# Mutating an antibody against a DUF6471 domain

The surface covered by this antibody Fv combined helices and loops, with charged side chains lying near a hydrophobic patch. It belonged to the target, a DUF6471 domain-containing protein from Alteromonadaceae. All structures here were computed, and every effect on binding came from calculation rather than experiment.

Target sequence: MDRNQWRMAVQRIVRSEMSIRGVKYQGLSDRLAEVGIDQTADNLRNKVNKGILGADLLLQILFVLNARALSVETIASVLDEHE

Starting antibody: VH: QVQLVQSGAEVKKPGSSVKVSCKASGGTSGAYLISWVRQAPGQGLEWMGWILTYSGLTNYAQKFQGRVIITADESSNTAYMELNSLKSEDTAVYYCAKLAIVKDSDGSKVSTNAFGIWGQGTMVTVSS VL: DIVLTQTPLSLPVSLGDQASISCRSSQSLLDSKGNNLLHWYLQKPGQSPKLLIYKASNRFSGVPDRFSGSGSGTDFTLKISRVEAEDLGVYFCSQNLQFLTSTFGAGTKLELK

The predicted pose of the binder on its target:
């Protein structure tokens, strides 16, 4: 089972939503703190870059980014991306 | 330092509506959770609801569901609380508030999860 | 809803007295990270509430060290080691354990005998 592809998908999904909102890691950290969730910008950057974050943190991130609906079709498309 | 500045006092007739504003300034750019809390004369504090200003997502206390509308204008960093079908028991001071963020011993930002920042309050009087 | 019960509702004191205020919650306020999401505020006449203690025992910025908070789970205490005139007012406990939905205790009025 190749976990690298799934970790890349997590990274791409989060980075895409950040880009759409014009939110960088310090801004993401600030948004999370405003709703009572403590995550440093450096910690977020590391976790997102590695694609290794708990499912709860993923939901929290998508929540504060006002993320688009995450469909199976979107996940499949992200898994097939290059670069 | 974030500061919350509210609109001025209002006198309203029963059955009408009031809309109170709360402008945030001096903090992180535009990313706020703004809560509304009221206090009738001589009474305690009563949470009404909150808004995430950048998404417009709201959550209302059950008591106010259907009568309160909380909105935000992200471009002006201003939240609004509108209370409809006013009655005399809605006479109160209305506050906006937000969670305070502090630095721990490492210098890292940590949420207090507590209302450390309050507006000055807006008196709304409902009388015939 | 989580209900907070404060006792006493009125606390007459002389300046220099020690004061103790209780807040009891209908449910545990301990979150999964081990924090007690119980907070204390002081409201002086004609003013907005001011945060004193957050997460049961942490003093907020600028709060004198004569204020201390303690307790865990359902039972919490605010203590003032030596009451000063500026400490008079109404003290509220508050919780927001359930996704930023807040409730407040009824308040304790600290007043001169």
């Amino acid at each position: 089972m190749d976990r690298n592809q799934w970790r890349m998908a997590v990274q791409r999904i989060v980075r895409s939503e950040m880009s759409i909102r014009g939110v960088k890691y310090q801004g993401l950290s600030d948004r999370l703190a405003e709703v009572g969730i403590d995550q440093t910008a450096d910690n977020l950057r590391n976790k997102v870059n590695k694609g290794i974050l708990g499912a709860d943190l993923l939901l929290q991130i998508l929540f504060v980014l006002n993320a688009r609906a995450l469909s199976v079709e979107t996940i499949a498309s992200v898994l097939d991306e290059h670069e | 330092q974030v500061q919350l500045v509210q609109s001025g006092a209002e006198v309203k007739k029963p059955g009408s509506s009031v809309k109170v504003s709360c402008k945030a300034s001096g903090g992180t750019s535009g990313a706020y959770l703004i809560s509304w809390v009221r206090q009738a004369p001589g009474q305690g504090l009563e949470w009404m609801g909150w808004i995430l200003t950048y998404s417009g997502l709201t959550n209302y206390a059950q008591k106010f569901q259907g009568r309160v509308i909380i909105t935000a204008d992200e471009s002006s960093n201003t939240a609004y609380m509108e209370l409809n079908s006013l009655k005399s028991e809605d006479t109160a001071v209305y506050y906006c508030a937000k969670l305070a963020i502090v630095k721990d011993s490492d210098g890292s930002k940590v949420s207090t999860n507590a209302f450390g920042i309050w507006g000055q309050g807006t008196m709304v009087t409902v009388s015939s | 809803d989580i209900v907070l019960t404060q006792t006493p509702l009125s606390l007459p004191v002389s300046l220099g007295d020690q004061a103790s205020i209780s807040c009891r919650s209908s449910q545990s306020l301990l979150d999964s990270k081990g924090n007690n999401l119980l907070h204390w505020y002081l409201q002086k006449p004609g003013q907005s509430p001011k945060l004193l203690i957050y997460k049961a025992s942490n003093r907020f910025s600028g709060v004198p060290d004569r204020f201390s908070g303690s307790g865990s789970g359902t039972d919490f205490t605010l203590k003032i080691s030596r009451v000063e005139a500026e400490d008079l007012g109404v003290y509220f406990c508050s919780q927001n354990l359930q996704f930023l939905t807040s409730t407040f205790g009824a308040g304790t009025k600290l007043e001169l005998k």

Residues are numbered sequentially along each chain, not by an antibody scheme.

In the starting model, heavy-chain CDR-H3 met the target from Asp30 to Asp38, with Lys98 and Lys109 forming salt bridges to target Glu34 and Asp30, respectively. CDR-H2 covered target Arg31, Phe63, Val64 and Asn66, while light-chain CDR-L3 touched target Val35 and Phe63. Each variant was built on the running best, initially this design, and compared with it.

## 1. Heavy-chain Tyr54→Gln and Leu99→His

Here Tyr54→Gln in CDR-H2 was examined with Leu99→His in CDR-H3. Predicted binding was diminished.

Tyr54 had lain against target Arg31 and Val64, whereas glutamine only hydrogen-bonded to Arg31. His99, like the leucine, hardly reached the target. Heavy-chain Leu52 moved from target Phe63 to Val64, and heavy-chain Val110 left target Asp38. Heavy-chain Ala31 gained contact with target Arg31, and heavy-chain Leu33 a backbone hydrogen bond to target Glu34, but these apparently did not offset the losses.

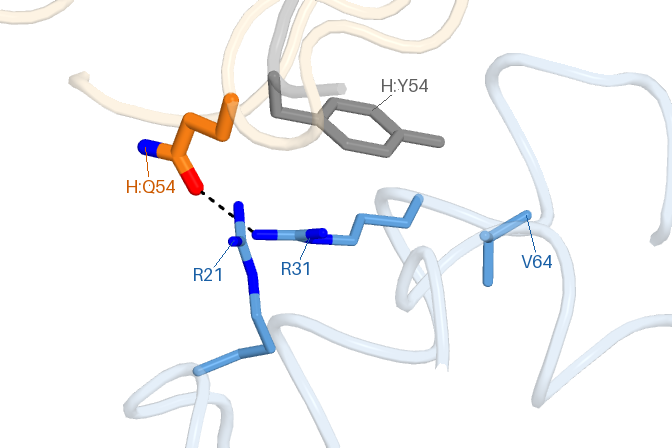
Heavy-chain Tyr54→Gln near target Arg21, Arg31 and Val64, with the old side chain gray, the new one orange and the target blue. Each close-up shows one of several predicted models, with close polar atoms joined by dashes; the text goes by what most predictions agree on, which may be fewer bonds.

## 2. Heavy-chain Leu57→Glu and light-chain Leu100→Pro

What Leu57→Glu in CDR-H2 and Leu100→Pro in CDR-L3 produced was weaker predicted binding.

The leucines had covered target Phe63 and Val35, respectively. The variant could not be placed reliably, so its contacts were unknown. A charge beside an aromatic ring may have been costly, as may proline's constraint on the loop.

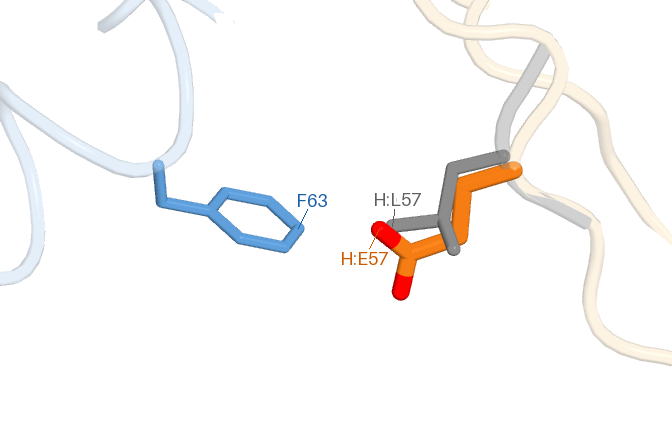
Heavy-chain Leu57→Glu beside target Phe63.

## 3. Heavy-chain Tyr54→Gln and light-chain Phe99→Tyr

The variant pairing Tyr54→Gln with Phe99→Tyr in CDR-L3 was expected to bind far more weakly than the running best.

No dependable model emerged. Light-chain Phe99 had rested on target Phe63, where an added hydroxyl might have lacked a partner. The deeper fall than in variant 1 cast suspicion on that mutation, although neither variant tested Gln54 alone.

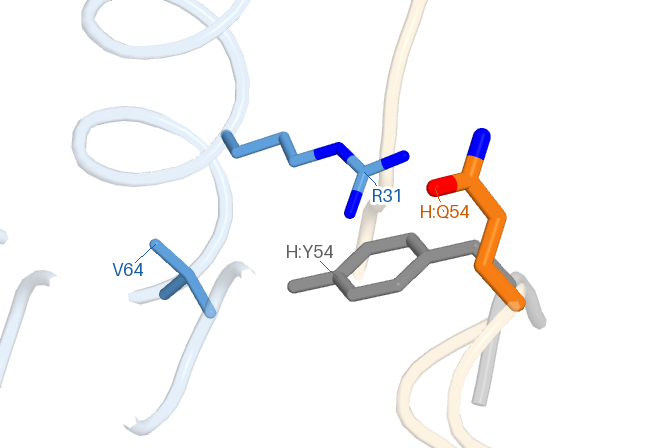
Heavy-chain Tyr54→Gln, overlaid on the earlier design's pose, with target Arg31 and Val64.

## 4. Heavy-chain Leu57→Gln and Ser111→Thr

With Leu57→Gln and the CDR-H3 mutation Ser111→Thr, the modelled interaction was essentially unaffected.

Gln57 still lay against target Phe63, suggesting that a neutral polar side chain could serve there. Thr111 kept serine's contact with target Gly36 and its backbone hydrogen bond to target Asp38, and also leaned on Asp38. Heavy-chain Val110 lost that residue, while heavy-chain Asn113 gained a hydrogen bond to the Gly36 backbone. These exchanges seemed to balance, and the mutations were not kept.

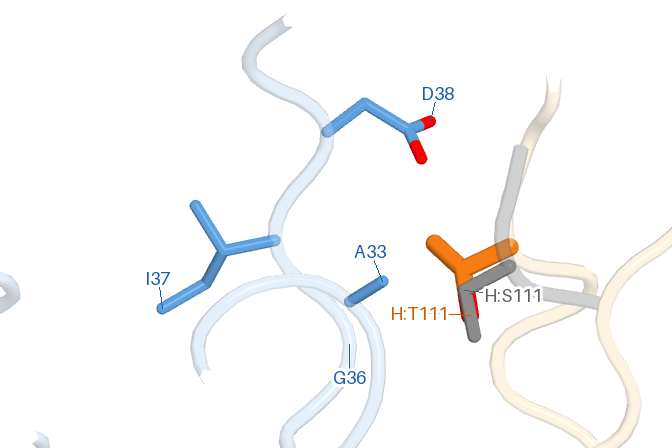
Heavy-chain Ser111→Thr with target Ala33, Gly36, Ile37 and Asp38.

## 5. Heavy-chain Ser111→Glu and light-chain Leu100→Ile

Next, Ser111→Glu was examined with Leu100→Ile. Computed binding was greatly diminished.

The binding geometry was left uncertain. Serine had fitted closely against the target loop at Gly36 and Asp38, where a longer, negative side chain could have been both crowded and repelled. Isoleucine's different branching beside target Val35 may also have contributed.

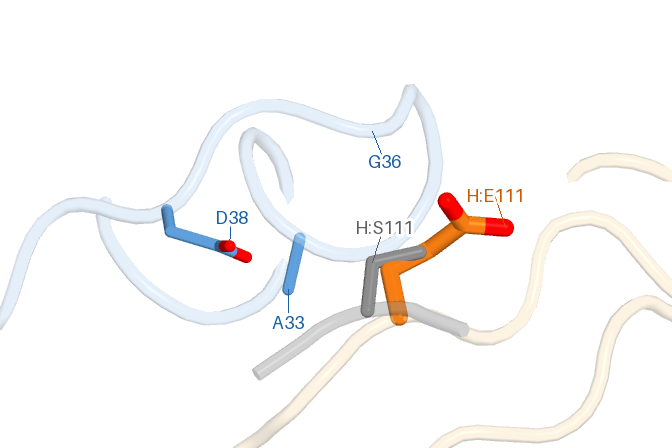
Heavy-chain Ser111→Glu with target Ala33, Gly36 and Asp38.

## 6. Heavy-chain Leu52→His and Lys98→Glu

Leu52→His in CDR-H2 and Lys98→Glu in CDR-H3 together produced much weaker predicted binding.

Although no trustworthy pose was found, the original contacts suggested reasons. Lys98 had paired with target Glu34, so reversing its charge would set like charges face to face. Histidine also put a polar ring where Leu52 had covered target Phe63. The two costs could not be separated.

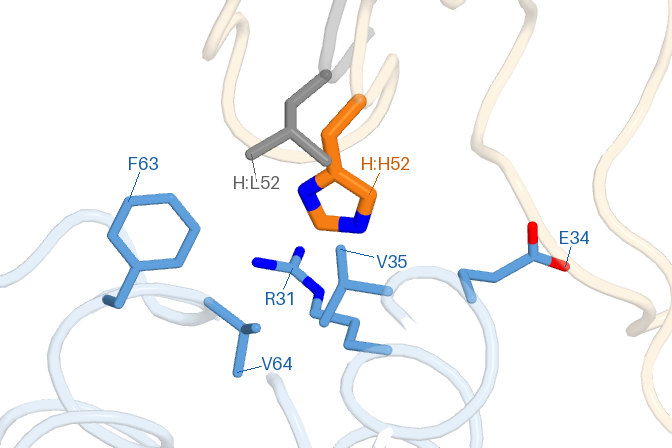
Heavy-chain Leu52→His, overlaid on the earlier design's pose, with target Arg31, Glu34, Val35, Phe63 and Val64.

## 7. Heavy-chain Leu57→Ile and light-chain Leu100→Thr

The Leu57→Ile, Leu100→Thr variant was expected to bind on par with the running best.

Ile57 only grazed target Phe63 and Asn66, and Thr100 gave up target Val35 without finding a lasting partner. Neither leucine's contact therefore seemed essential, which left lost packing alone a poor explanation for variant 2. The starting design remained the running best.

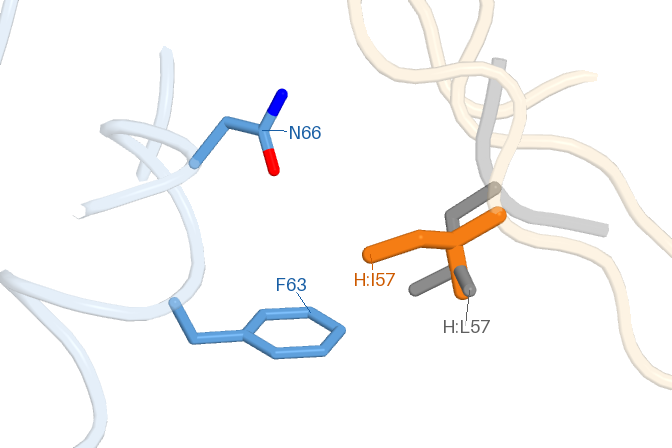
Heavy-chain Leu57→Ile with target Phe63 and Asn66.

## 8. Heavy-chain Tyr32→Asp and Leu57→Phe

Under the CDR-H1 mutation Tyr32→Asp together with Leu57→Phe, the predicted interaction was disfavoured.

Tyr32 had only brushed target Glu34, but aspartate could have brought repulsion there. Phenylalanine may have been too bulky for leucine's place against target Phe63. Without a reliable structure, both ideas remained conjecture.

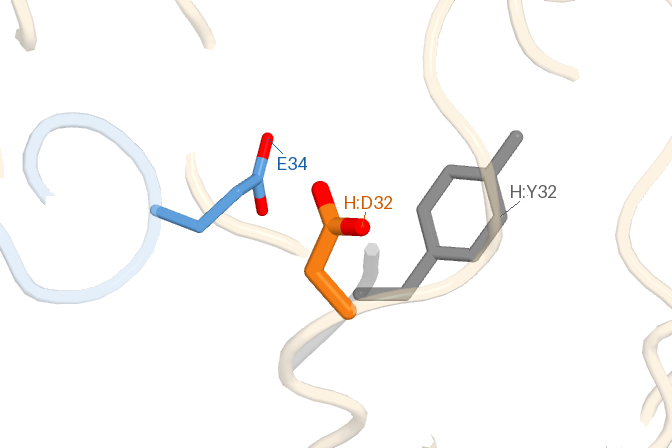
Heavy-chain Tyr32→Asp near target Glu34.

## 9. Heavy-chain Ser55→Arg and light-chain Leu100→Phe

Here the CDR-H2 mutation Ser55→Arg was combined with Leu100→Phe. Predicted binding was reduced.

Ser55 had sat against target Asn66, and Leu100 against target Val35. Both replacements were larger and might have been harder to accommodate, but the modelling settled on no convincing arrangement.

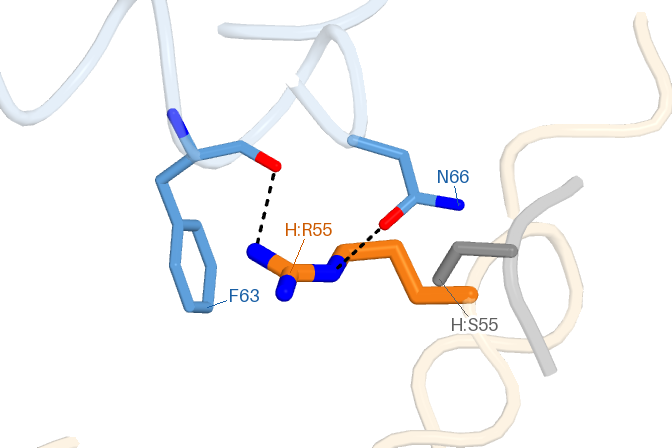
Heavy-chain Ser55→Arg with target Phe63 and Asn66.

## 10. Heavy-chain Ser55→Leu and light-chain Phe99→Val

What Ser55→Leu and Phe99→Val yielded was far weaker computed binding.

The pose was again unresolved. Leucine put hydrophobic bulk beside polar target Asn66, while valine removed the ring that had met target Phe63. Together with variant 3, this hinted that light-chain position 99 preferred phenylalanine, though it was never mutated alone.

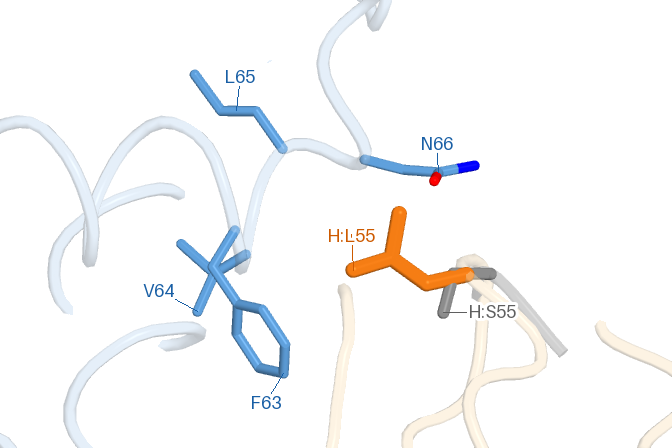
Heavy-chain Ser55→Leu, overlaid on the earlier design's pose, with target Phe63, Val64, Leu65 and Asn66.

## 11. Heavy-chain Ser111→Arg and Asn113→Gln

The variant carrying Ser111→Arg and Asn113→Gln, both in CDR-H3, was expected to bind much less well than the running best.

Asn113 had made only glancing contact with target Gly36, and no firm model showed where the new side chains went. Arginine might seem suited to nearby target Asp38, yet variants with either charge at position 111 fared badly while threonine was tolerated. Size was thus a plausible constraint.

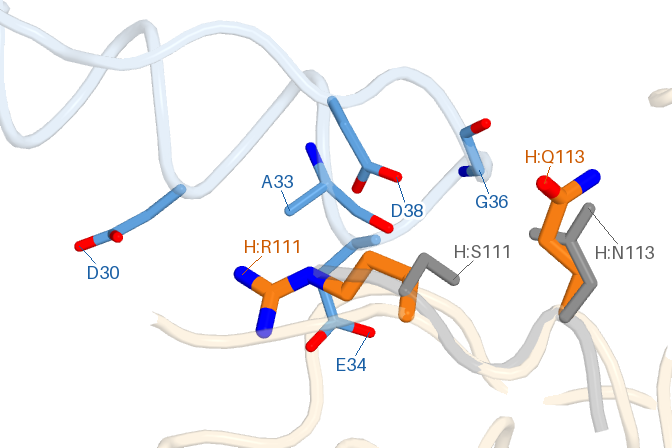
Heavy-chain Ser111→Arg and Asn113→Gln with target Asp30, Ala33, Glu34, Gly36 and Asp38.

## 12. Heavy-chain Tyr32→Ser and Tyr54→Phe

Under Tyr32→Ser and Tyr54→Phe, the computed interaction stayed about the same.

Ser32 skimmed target Glu34 as the tyrosine had. Phe54 kept target Val64 but exchanged Arg31 for Asn66. Heavy-chain Ala31 took up contact with target Arg31, and heavy-chain Asn113 hydrogen-bonded to the target Gly36 backbone. Neither the ring at 32 nor the hydroxyl at 54 appeared necessary, but the variant was not adopted.

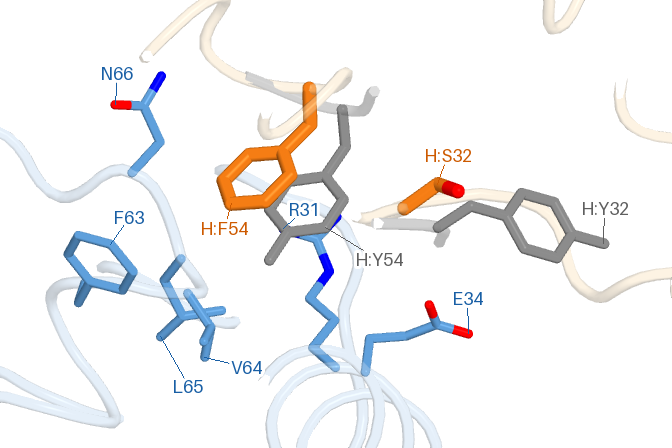
Heavy-chain Tyr54→Phe and Tyr32→Ser with target Arg31, Glu34, Phe63, Val64 and Asn66.

## 13. Heavy-chain Tyr54→Lys and Asn113→Met

Here Tyr54→Lys was examined alongside Asn113→Met. Predicted binding fell sharply.

Lysine would have brought positive charge toward target Arg31, where the tyrosine had packed. Methionine removed an amide that had bonded to the target Gly36 backbone in some variants. Either could have mattered, and there was no credible pose to decide between them.

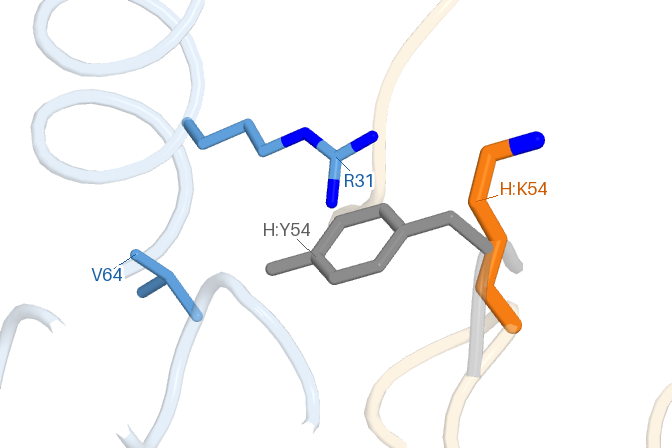
Heavy-chain Tyr54→Lys with target Arg31 and Val64.

## 14. Heavy-chain Ile101→Tyr and Ser111→Arg

The CDR-H3 mutations Ile101→Tyr and Ser111→Arg produced far weaker modelled binding.

Ile101 had lain on the target helix at Ala33 and Glu34, where tyrosine may have been too large. The complex could not be modelled with confidence. A second large loss with Arg111 strengthened the suspicion against it and left the tyrosine's own effect unknown.

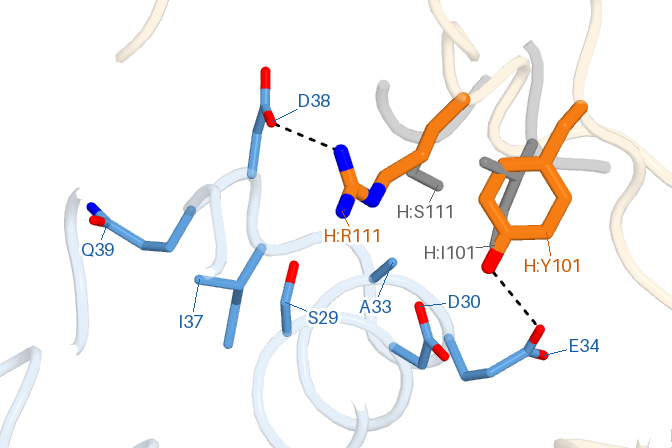
Heavy-chain Ser111→Arg and Ile101→Tyr with target Asp30, Ala33, Glu34 and Asp38.

## 15. Heavy-chain Ala31→Tyr and Ser108→Asn

The variant with Ala31→Tyr in CDR-H1 and Ser108→Asn in CDR-H3 was expected to bind more strongly than the running best.

Alanine had scarcely reached target Arg31 and Glu34, whereas tyrosine packed against both and against target Val64. A broad ring suits valine and the aliphatic stems of charged side chains. Asn108 turned a marginal contact with target Thr40 into a close one.

Heavy-chain Leu33 gained packing and a backbone hydrogen bond with target Glu34, and heavy-chain Tyr54 shifted from target Val64 to Asn66. Both mutations plausibly filled unused space, and both were carried forward in the new running best.

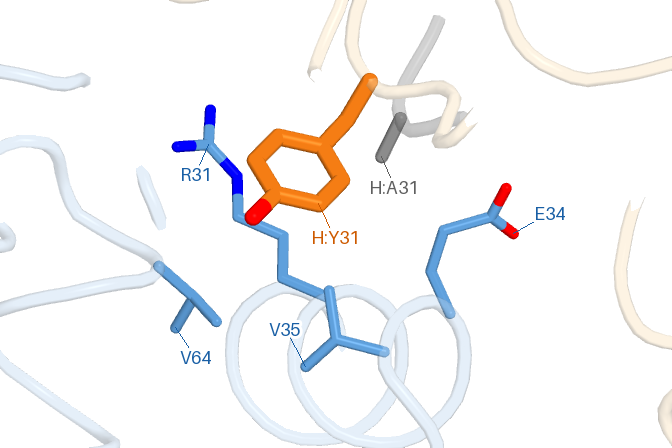
Heavy-chain Ala31→Tyr with target Arg31, Glu34, Val35 and Val64.

## 16. Heavy-chain Tyr54→Ala and Leu99→Tyr

Under Tyr54→Ala and Leu99→Tyr, the predicted interaction was favoured.

Ala54 gave up target Arg31 and Asn66 and made no persistent contact. Tyr99 settled onto target Val35 and Gly36, which leucine had only skirted; lacking a side chain, glycine lets a ring approach closely. Heavy-chain Tyr31 gained a hydrogen bond to the target Val64 backbone, and heavy-chain Ser111 packed on target Ala33 and bonded to its backbone.

With Tyr31 already covering target Arg31 and Val64, the ring at 54 may have become redundant. Neither mutation could be credited alone, and both entered the running best.

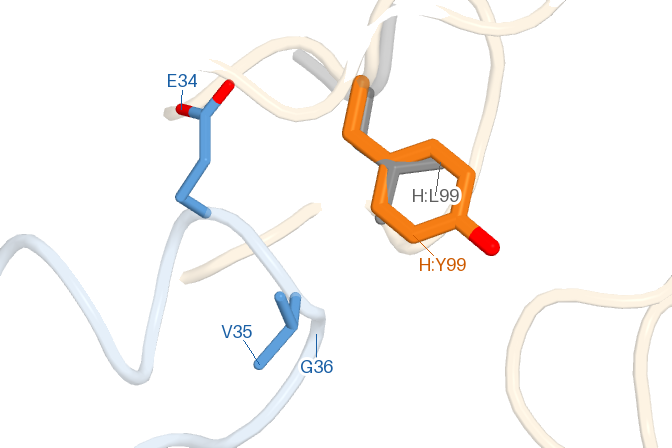
Heavy-chain Leu99→Tyr with target Glu34, Val35 and Gly36.

## 17. Heavy-chain Leu33→Pro and Ser55→Arg

Here Leu33→Pro in CDR-H1 was examined with Ser55→Arg. Predicted binding was diminished.

Pro33 packed on target Glu34 and Val35 but lost the backbone hydrogen bond to Glu34, consistent with proline having no amide hydrogen. Heavy-chain Tyr31 also lost its contact with target Glu34 and its bond to the target Val64 backbone.

Arg55 stayed against target Asn66 and added a hydrogen bond, so it could evidently fit. Heavy-chain Tyr32 and Ile101 gained packing on target Glu34, and light-chain Lys33 bonded to the target Asp38 backbone. The disturbance of CDR-H1 probably outweighed these gains, and the mutations were dropped.

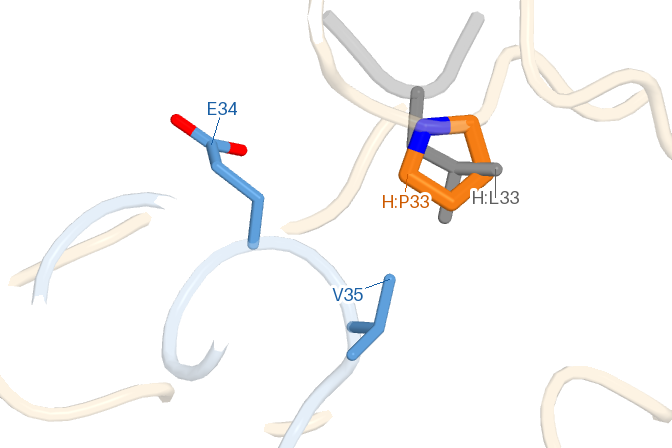
Heavy-chain Leu33→Pro with target Glu34 and Val35.

## The resulting design

The best design overall was variant 16, carrying heavy-chain Ala31→Tyr, Tyr54→Ala, Leu99→Tyr and Ser108→Asn with an unchanged light chain. It was predicted to bind far better than the start, with moderate confidence in the modelled interface.

Final antibody: VH: QVQLVQSGAEVKKPGSSVKVSCKASGGTSGYYLISWVRQAPGQGLEWMGWILTASGLTNYAQKFQGRVIITADESSNTAYMELNSLKSEDTAVYYCAKYAIVKDSDGNKVSTNAFGIWGQGTMVTVSS VL: DIVLTQTPLSLPVSLGDQASISCRSSQSLLDSKGNNLLHWYLQKPGQSPKLLIYKASNRFSGVPDRFSGSGSGTDFTLKISRVEAEDLGVYFCSQNLQFLTSTFGAGTKLELK

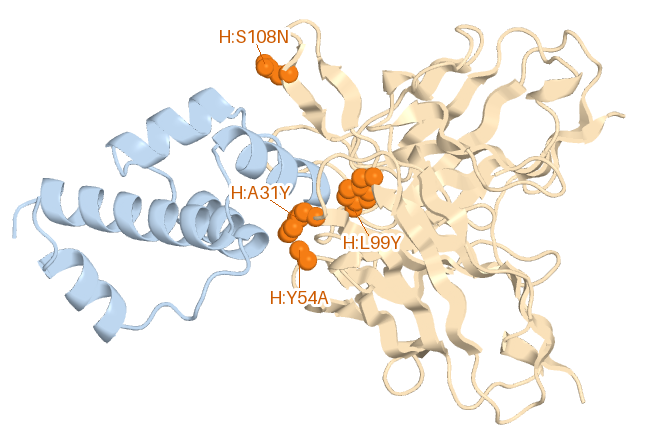
The whole final complex, with the target pale blue, the antibody pale orange and the mutated side chains as orange spheres.

## What the predictions favoured

The predictions favoured broad rings where contact had been marginal: heavy-chain Tyr31 across target Arg31, Glu34 and Val64, and heavy-chain Tyr99 over target Val35 and Gly36. These came with heavy-chain Asn108 against target Thr40 and a small Ala54, so the evidence supported pairs of mutations.

The target's acidic residues were matched by lysines in the final model: Glu34 by heavy-chain Lys98, Asp30 by heavy-chain Lys109, and Asp38 by light-chain Lys55. Target Phe63 was covered by hydrophobic heavy-chain Leu52 and Leu57 and light-chain Phe99. Heavy-chain position 111 appeared to need serine or threonine, and position 33 a backbone able to hydrogen-bond to target Glu34. Heavy-chain position 57 and light-chain position 100 tolerated some neutral substitutions.

The models argued against long charged side chains at heavy-chain 111, acids facing target Glu34, lysine near target Arg31, proline at heavy-chain 33, enlarging heavy-chain Ser55 and replacing light-chain Phe99. Each of these cautions was inferred from paired mutations, many of them without a reliable structure.